Side-chain replacements in a minibinder against a sugar phosphate isomerase/epimerase

The target is a bacterial sugar phosphate isomerase/epimerase: MPRRSFLAALGAGALGTGALLARNASAAPAARLDRIGLELYAVRKAMKENPEKTLAAIRAIGYTDVELLWSFKNFDRSTAQVKAALKAEGLTATSAHMAPETLLSEWSESLRTAKTLGHQYLVVPSLPSETKRSINAWKIWADRFNAAGEEARRAGIWLAFHNEPDHLRKVEGEIPLDVFLARTELKFVRFQLDVGNMLMGGGDPMDYLNRYKDRIGSFHLKNVVADRSKDTELGAGTFDLRAFLAAVPELAKKPCFVEQEGAADELASAKTNFEYLRGLSF

The starting minibinder: MKLYTDKEIKEYLKQIDKLYKKIVKEGKELAKKVKFRSKAHKEDFKVELRLILFYAKTAHKDADYADPGKILSQLKDAYQDLKDLREKYLNS

Predicted structure:
């Protein structure tokens, strides 16, 4: 005899109507993260030693998506070598981090490389030193992002900006991340929200999710110890990542990349973090 | 990435490590010296110092993977930030 669904229990006030929506005995599956990505910075020591072996280990853990590090020259692999290594393991390089200077020369060639590698996103994680003391420098970079982002859209690529902890530190009385996000255009520039870096900067990831949900394209999933001084495994941190992810509109369409930094055993922590995320239900 | 000789890389990495250790040491010393007016004054200092030290630590962690000239420049910026923090909290 099948168990009654939760929906049947709702029906005291909605009675026959609720009963008419009755389902088969099986409940709908809980919402889960289908694709879980790894930001390769989290395993950079292993990648430096042997990229191909590390990608194999990442796939064996269960990761399906990676974020590449163009600023590390993909750990001394050519575009062709990276593409072959990803294909060998069935990994998708959904995204890559790149230096801000990449926007300033040969941007069309960079976009062609991103297409060759199958990237959905090209992400700049931080801006050059002139932005540490000048809000005007952030505005100039925002304008450059709008121009580069428009070109990226014509190539089917999203340009995005990623937050660091100090992007929340006031410069000339303003929060630079907010200035940048307000000045960049939603149709050209996305936001990669790094949860852990937001926490380390004294910010609230839920506040930024609520304010910027329409432009968030992807996430770095990073958790912190109670005093926000360093990373820890996702399930051991003080921030309720499950509650945060449950609040994300269209989560299934937004890549999530694990990025625990400084783990004593990078691959062991990557496995622990994968298992934590795979175990989440929404 | 700029091309460097092996000698230049070795010299940059030496300077990077030395400057990073100096930032950490002087940051700890500053934290011991400040006389805080209130809990809020202390918390503001702790947040600013944490951000400086996090930025420096990140630059230091990247030294073996990224352009070492850029890494050294980032550490010099962090050290300037630490000097500014010292002036703000000891000379205000």
């Amino acid at each position: 005899m099948p168990r009654r669904s939760f929906l049947a229990a709702l029906g005291a006030g909605a009675l026959g109507t609720g009963a008419l929506l009755a389902r088969n005995a099986s409940a709908a599956p809980a919402a889960r993260l289908d694709r879980i990505g790894l930001e390769l910075y989290a395993v950079r020591k292993a990648m430096k030693e042997n990229p191909e072996k590390t990608l194999a280990a990442i796939r064996a853990i269960g990761y399906t998506d990676v974020e590449l590090l163009w600023s590390f020259k993909n750990f001394d692999r050519s575009t062709a070598q990276v593409k072959a290594a990803l294909k060998a393991e069935g990994l998708t390089a959904t995204s890559a981090h790149m230096a801000p200077e990449t926007l300033l020369s040969e941007w069309s060639e960079s976009l062609r490389t991103a297409k060759t590698l199958g990237h959905q996103y090209l992400v700049v994680p931080s801006l050059p030193s002139e932005t540490k003391r000048s809000i005007n420098a952030w505005k100039i970079w925002a304008d450059r992002f709008n121009a580069a982002g428009e070109e990226a859209r014509r190539a089917g690529i999203w340009l995005a900006f990623h937050n660091e902890p100090d992007h929340l530190r006031k410069v000339e009385g303003e929060i630079p991340l907010d200035v940048f996000l307000a000045r960049t255009e939603l149709k050209f520039v996305r936001f990669q929200l790094d949860v852990g870096n937001m926490l380390m900067g004294g910010g609230d990831p839920m506040d930024y999710l609520n304010r910027y949900k329409d432009r968030i394209g992807s996430f770095h999933l990073k958790n912190v110890v109670a005093d926000r001084s360093k990373d820890t495994e996702l399930g051991a941190g003080t921030f309720d990542l499950r509650a945060f992810l449950a609040a994300v509109p269209e989560l299934a369409k937004k890549p999530c990349f694990v990025e625990q930094e400084g783990a004593a055993d990078e691959l062991a922590s990557a496995k622990t973090n994968f298992e934590y995320l795979r175990g989440l239900s929404f | 990435m700029k091309l460097y000789t092996d000698k230049e890389i070795k010299e940059y990495l030496k300077q990077i490590d030395k400057l990073y250790k100096k930032i950490v040491k002087e940051g700890k010393e500053l934290a011991k010296k400040v006389k805080f007016r209130s809990k809020a004054h202390k918390e503001d200092f702790k947040v600013e110092l944490r951000l400086i030290l996090f930025y420096a630590k990140t630059a230091h962690k990247d030294a073996d993977y990224a352009d070492p000239g850029k890494i050294l420049s980032q550490l010099k910026d962090a050290y300037q930030d630490l000097k500014d923090l010292r002036e703000k909290y000891l000379n205000s």

All structures and binding effects here come from computation, not from measurement.

1. F54A removes a ring on the binder's second helix that rests against target Pro165 and Met200. The predicted interaction suffers greatly. No reliable bound arrangement emerges, which suggests that a methyl group is too small to cover this nonpolar patch.

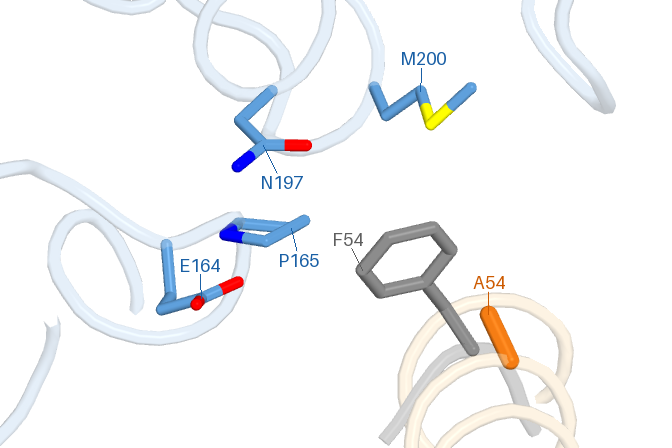
F54A beside target Pro165 and Met200, with the old side chain gray, the new one orange and target residues blue. Only one of the repeated predictions is pictured each time, with dashes for its possible hydrogen bonds; the description keeps to bonds found in a majority of the models.

2. R50V replaces a second-helix arginine that hydrogen-bonds to the backbone of target Met200. The binder's modelled hold is looser. Val50 finds no lasting partner, although binder Val47 now meets target Arg169. The likely cost is the hydrogen bond, which a short hydrocarbon side chain cannot supply.

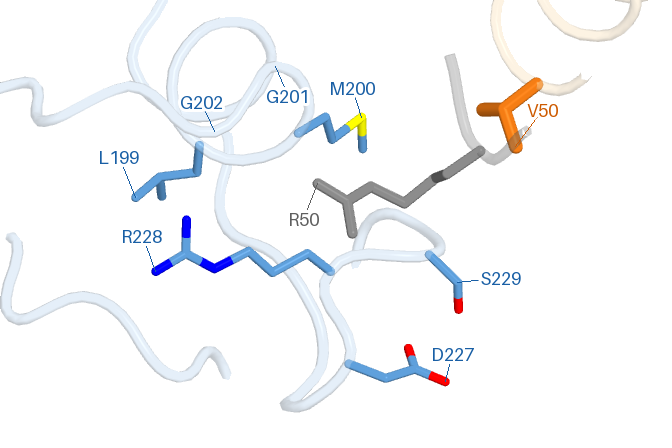
R50V with target Met200, Arg228 and Ser229.

3. T58Y enlarges a second-helix threonine that only grazes target Tyr41. The computed consequence for complex formation is a large loss. The candidate cannot be placed with confidence, perhaps because this site has no room for an aromatic ring.

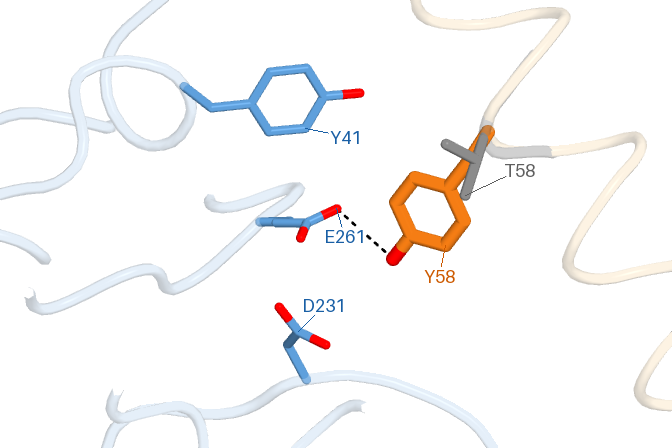
T58Y near target Tyr41, Asp231 and Glu261.

4. F54H/K61R alters the ring on target Pro165 and Met200, along with a second-helix lysine that pairs with target Glu261 near the like-charged Arg44. Predicted affinity improves, and this candidate becomes the baseline, the design on which further replacements are made. His54 keeps the ring's contacts. Arg61 keeps the salt bridge, lies against target Tyr41 and Arg44, and hydrogen-bonds to Tyr41, while binder Arg50 gains contact with target Ser229. Arginine's broad guanidinium group may explain the gain, though this candidate does not separate the two replacements.

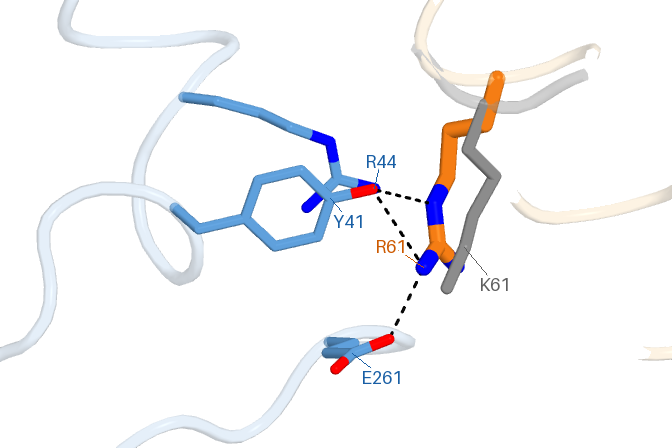
K61R among target Tyr41, Arg44 and Glu261.

5. M1D/R61I/Y65D changes the binder's first residue, which touches target Lys73, the newly installed Arg61, and a loop tyrosine nestled among target Arg44, Lys48, Phe72 and Phe75. With these replacements, predicted binding weakens sharply. Asp1 has no stable contact, Ile61 and Asp65 merely brush the surface, and binder Lys70 loses its salt bridge to target Glu101. Giving up both the Glu261 pairing and the aromatic packing is a plausible cause.

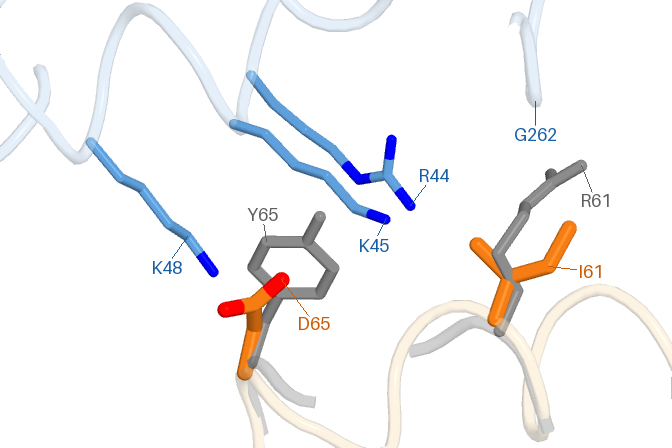
Y65D and R61I near target Arg44, Lys45 and Lys48, with the old binder laid onto the new pose.

6. Y65H/D77S replaces the same loop tyrosine and a third-helix aspartate lying against target Lys132. This candidate is predicted to be a much weaker binder than the baseline. His65 retains only target Phe72, Ser77 scarcely reaches the target, and binder Asp64 trades its backbone hydrogen bond with target Lys48 for a salt bridge. The smaller ring probably fills the tyrosine's site poorly, but D77S may share the blame.

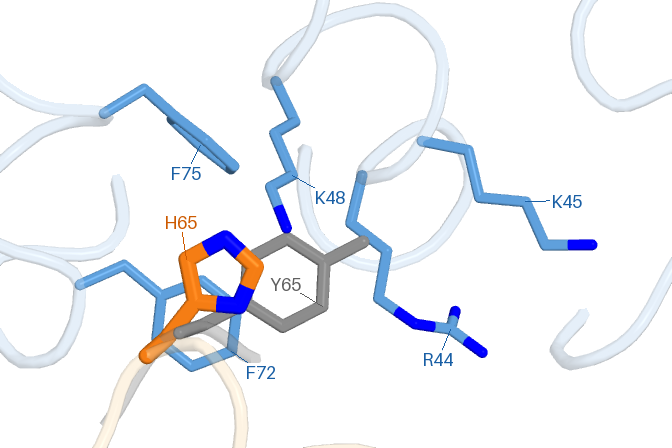
Y65H with target Arg44, Lys48, Phe72 and Phe75.

7. E48K/Y55F/D62V alters three second-helix residues. Glu48 and Tyr55 lightly touch target Arg169 and Lys132, respectively, and Asp62 hydrogen-bonds to target Tyr41. The modelled interaction suffers badly, and no dependable complex is found. Valine cannot keep that hydrogen bond, and lysine brings positive charge toward Arg169; either could contribute.

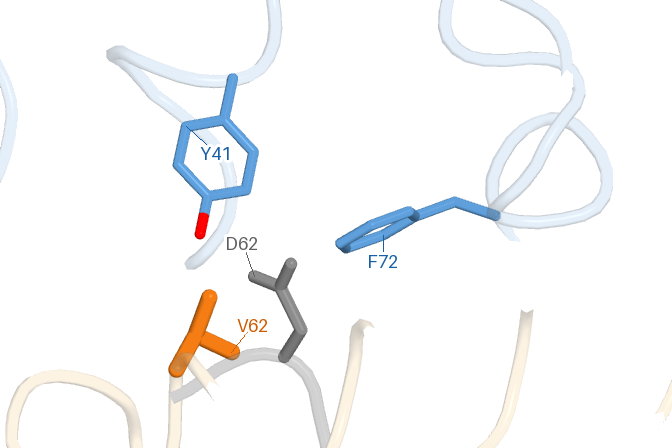
D62V beside target Tyr41 and Phe72.

8. E48D/R50Y/L51M shortens Glu48 and replaces two neighbours on its helix: Arg50, which engages target Met200, Arg228 and Ser229, and Leu51, which rests on target Pro165 and Arg169. The expected hold on the target is far looser. There is no trustworthy pose to inspect. Loss of the arginine's hydrogen bond would agree with candidate 2, although the three effects are confounded.

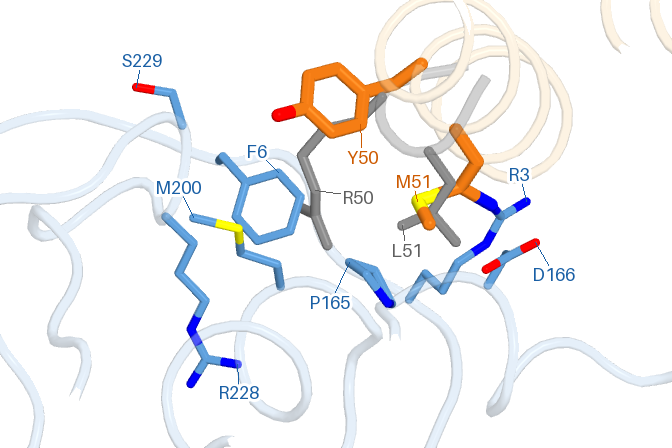
R50Y and L51M with target Pro165, Asp166, Met200, Arg228 and Ser229.

9. V47I adds a carbon to a second-helix valine at the fringe of target Arg169. The predicted result for complex formation is a gain, and the candidate becomes the baseline. Ile47 still only skims Arg169, so its contacts do not explain the improvement. Isoleucine's greater tendency to form a helix is one possibility.

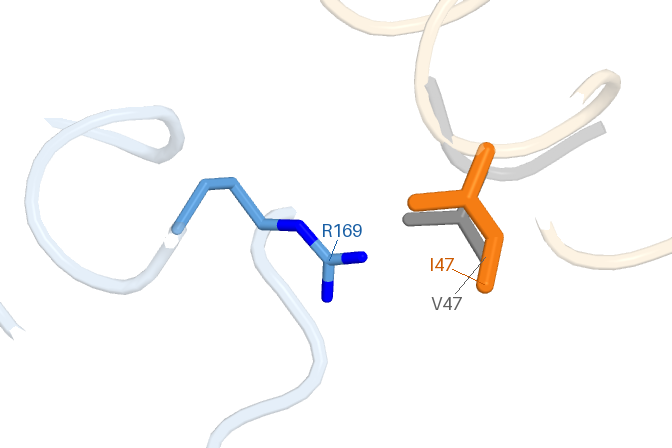
V47I beside target Arg169.

10. E48D shortens a glutamate that, in the new baseline, forms a salt bridge with target Arg169. Computed affinity is essentially unchanged, and the baseline keeps Glu48. Asp48 preserves the bridge, binder Asp44 also pairs with Arg169, and binder Asp77 shifts from target Lys132 to Ser129. An acid of either length seems to serve here.

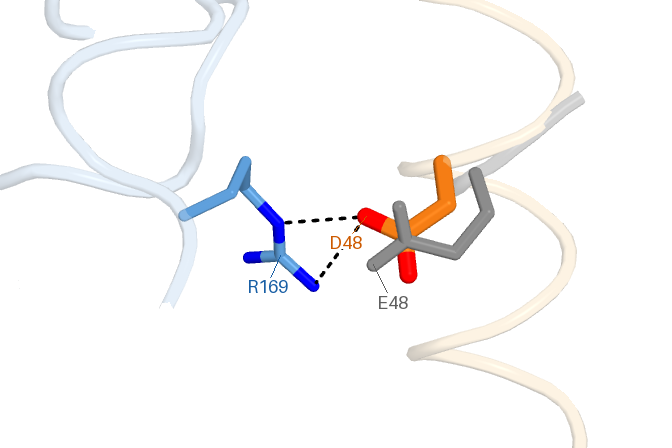
E48D beside target Arg169.

11. R61K restores the original lysine in place of the arginine that engages target Tyr41, Arg44 and Glu261. With this reversal, modelled binding weakens. Lys61 makes only glancing contact with Arg44, and binder Arg50 loses a hydrogen bond to the backbone of target Arg228. Since the charge is conserved, arginine's advantage probably lies in its reach, flat shape and hydrogen bonding, which supports a role for K61R in candidate 4.

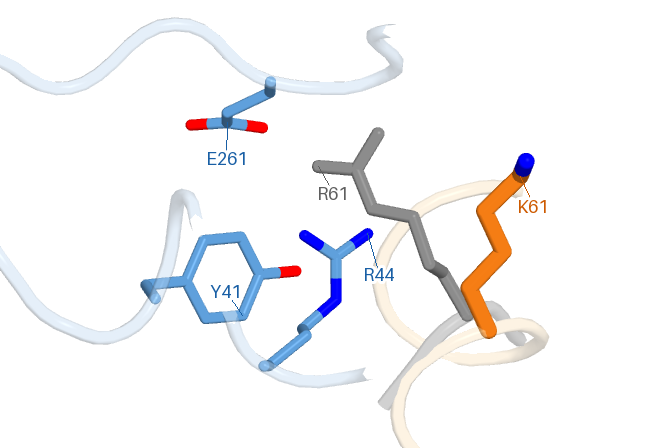
R61K among target Tyr41, Arg44 and Glu261.

12. L51I/T58S changes a leucine now resting on target Arg169 and the threonine that grazes target Tyr41. The candidate is about level with the baseline in predicted binding and is not retained. Ile51 spreads across target Pro165, Asp166, Arg169 and Gly201, while Ser58 just reaches target Glu261. Binder Arg50 and Arg61, however, lose their hydrogen bonds to target Arg228 and Tyr41, respectively, which may offset the wider packing.

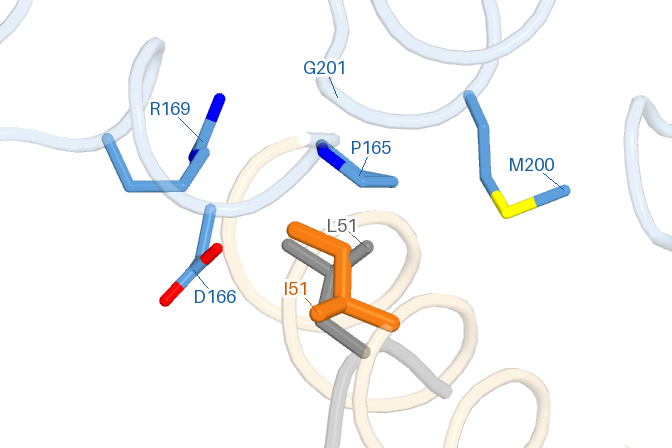
L51I with target Pro165, Asp166, Arg169 and Gly201.

13. E48K/R61Y/K70I replaces Glu48, Arg61 and the third helix's Lys70, which form salt bridges with target Arg169, Glu261 and Glu101, in that order. The computed interaction suffers severely. Lys48 and Ile70 have no persistent partners, Tyr61 leans on target Arg44 and Lys45, and binder Tyr65 slips off target Phe75. A new bridge from binder Asp62 to target Arg44 apparently cannot make up for the lost charge pairs.

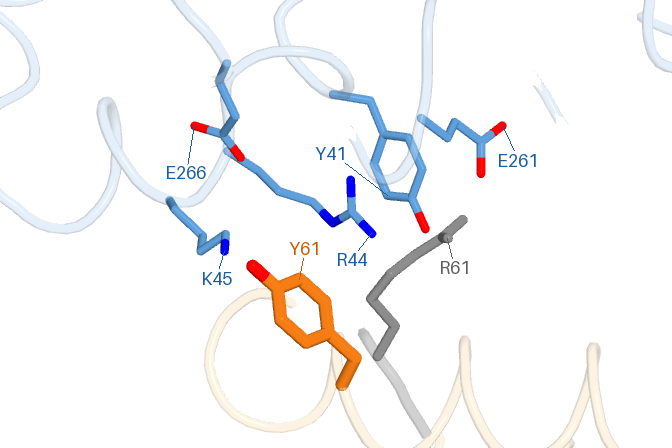
R61Y near target Tyr41, Arg44, Lys45 and Glu261.

14. Y65R exchanges the loop tyrosine seated against target Arg44, Lys48, Phe72 and Phe75. The predicted hold is much looser, and the binding geometry becomes uncertain. Arginine would bring positive charge to an already basic site. Because the aspartate and histidine candidates also fare poorly, the more general explanation is probably the loss of a large aromatic surface.

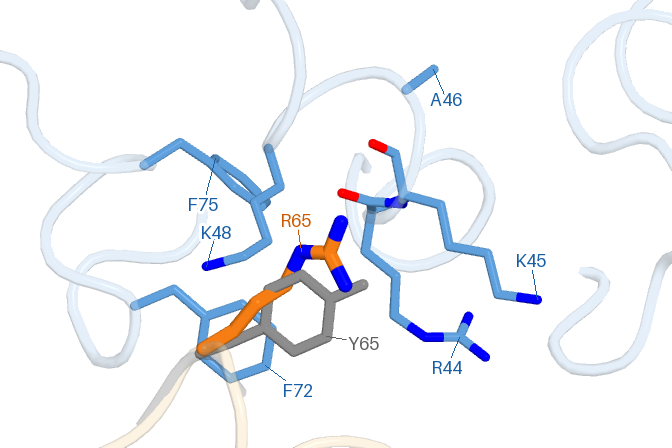
Y65R with target Arg44, Lys48, Phe72 and Phe75, the variant laid onto the earlier design's pose.

15. L51I/Y55N/A66L changes the leucine on target Arg169, the tyrosine that brushes target Lys132, and a loop alanine against target Phe72. Complex formation shows a computed gain, making this the baseline. Ile51 again covers target Pro165, Asp166, Arg169 and Gly201, Asn55 lightly meets Asp166, and Leu66 offers Phe72 a larger nonpolar side chain. Binder Asp44 pairs with target Arg169, while the bridge from binder Lys70 to target Glu101 disappears. The same Ile51 contacts bring no net gain in candidate 12, so the other replacements may matter, but neither is tested alone.

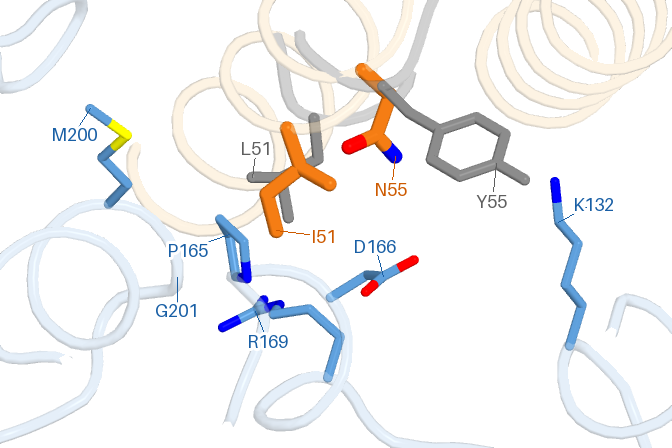
L51I and Y55N with target Lys132, Pro165, Asp166, Arg169 and Gly201.

16. D62N/D77E neutralizes the aspartate hydrogen-bonded to target Tyr41 and lengthens one that hardly reaches target Ser129 and Lys132. Expected affinity stays about the same, and the baseline stands. Asn62 keeps the hydrogen bond, suggesting that charge is dispensable there. Glu77 forms a salt bridge with target Lys132 and binder Asn55 hydrogen-bonds to target Asp166. These gains may be cancelled as binder Asp44 loses its bridge to target Arg169 and binder Ile47 leaves target Gly201.

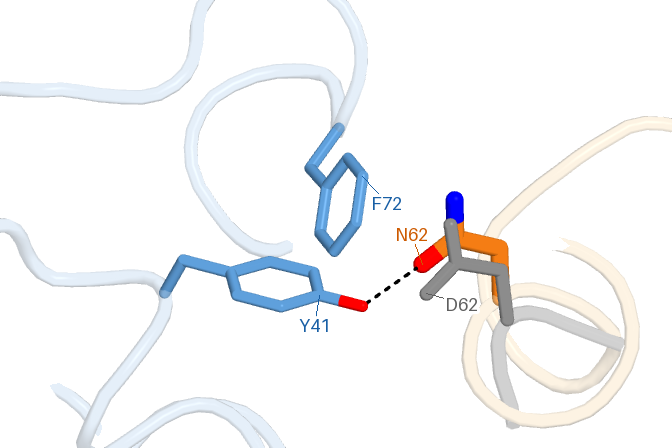
D62N beside target Tyr41 and Phe72.

The best design overall is candidate 15, which carries V47I/L51I/F54H/Y55N/K61R/A66L. Its interface is modelled with confidence, and its predicted binding is far better than that of the starting design.

Its sequence: MKLYTDKEIKEYLKQIDKLYKKIVKEGKELAKKVKFRSKAHKEDFKIELRIILHNAKTAHRDADYLDPGKILSQLKDAYQDLKDLREKYLNS

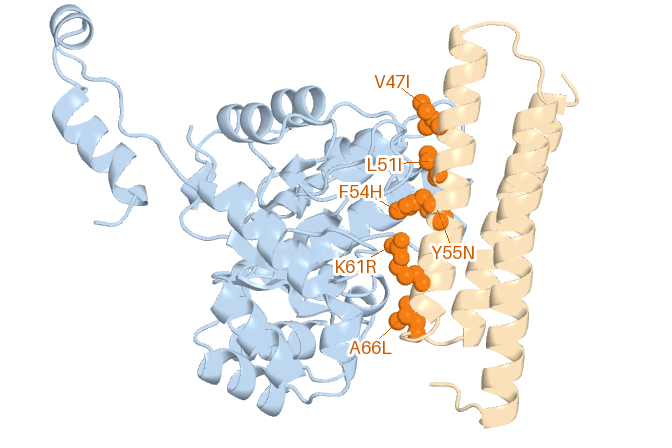
The whole final complex, with the target pale blue, the binder pale orange and side chains that differ from the start as orange spheres.

The predictions favor an interface carried by the binder's second helix and the loop after it. Position 54 wants a ring, histidine or phenylalanine, over target Pro165 and Met200. Arginine is preferred at 50, to reach the backbone of target Met200, and at 61, to pair with target Glu261 while lying along Arg44. Position 62 suits a hydrogen-bonding partner for target Tyr41, either aspartate or asparagine. Tyrosine is favored at 65, where it spans target Arg44, Lys48, Phe72 and Phe75.

Around these anchors, the models favor isoleucine at 47, an acid at 48 facing target Arg169, and a small residue at 58. Binder Ile51, Asn55 and Leu66 are supported as a set. Binder Asp81 and Asp84 pair with the basic patch of target Lys132 and Arg133, though their contribution is untested. The replacements to avoid on direct predicted evidence are valine at 50, alanine at 54, tyrosine at 58, lysine at 61 and arginine at 65. Lysine at 48 and valine at 62 are also suspect, but appear only alongside other changes.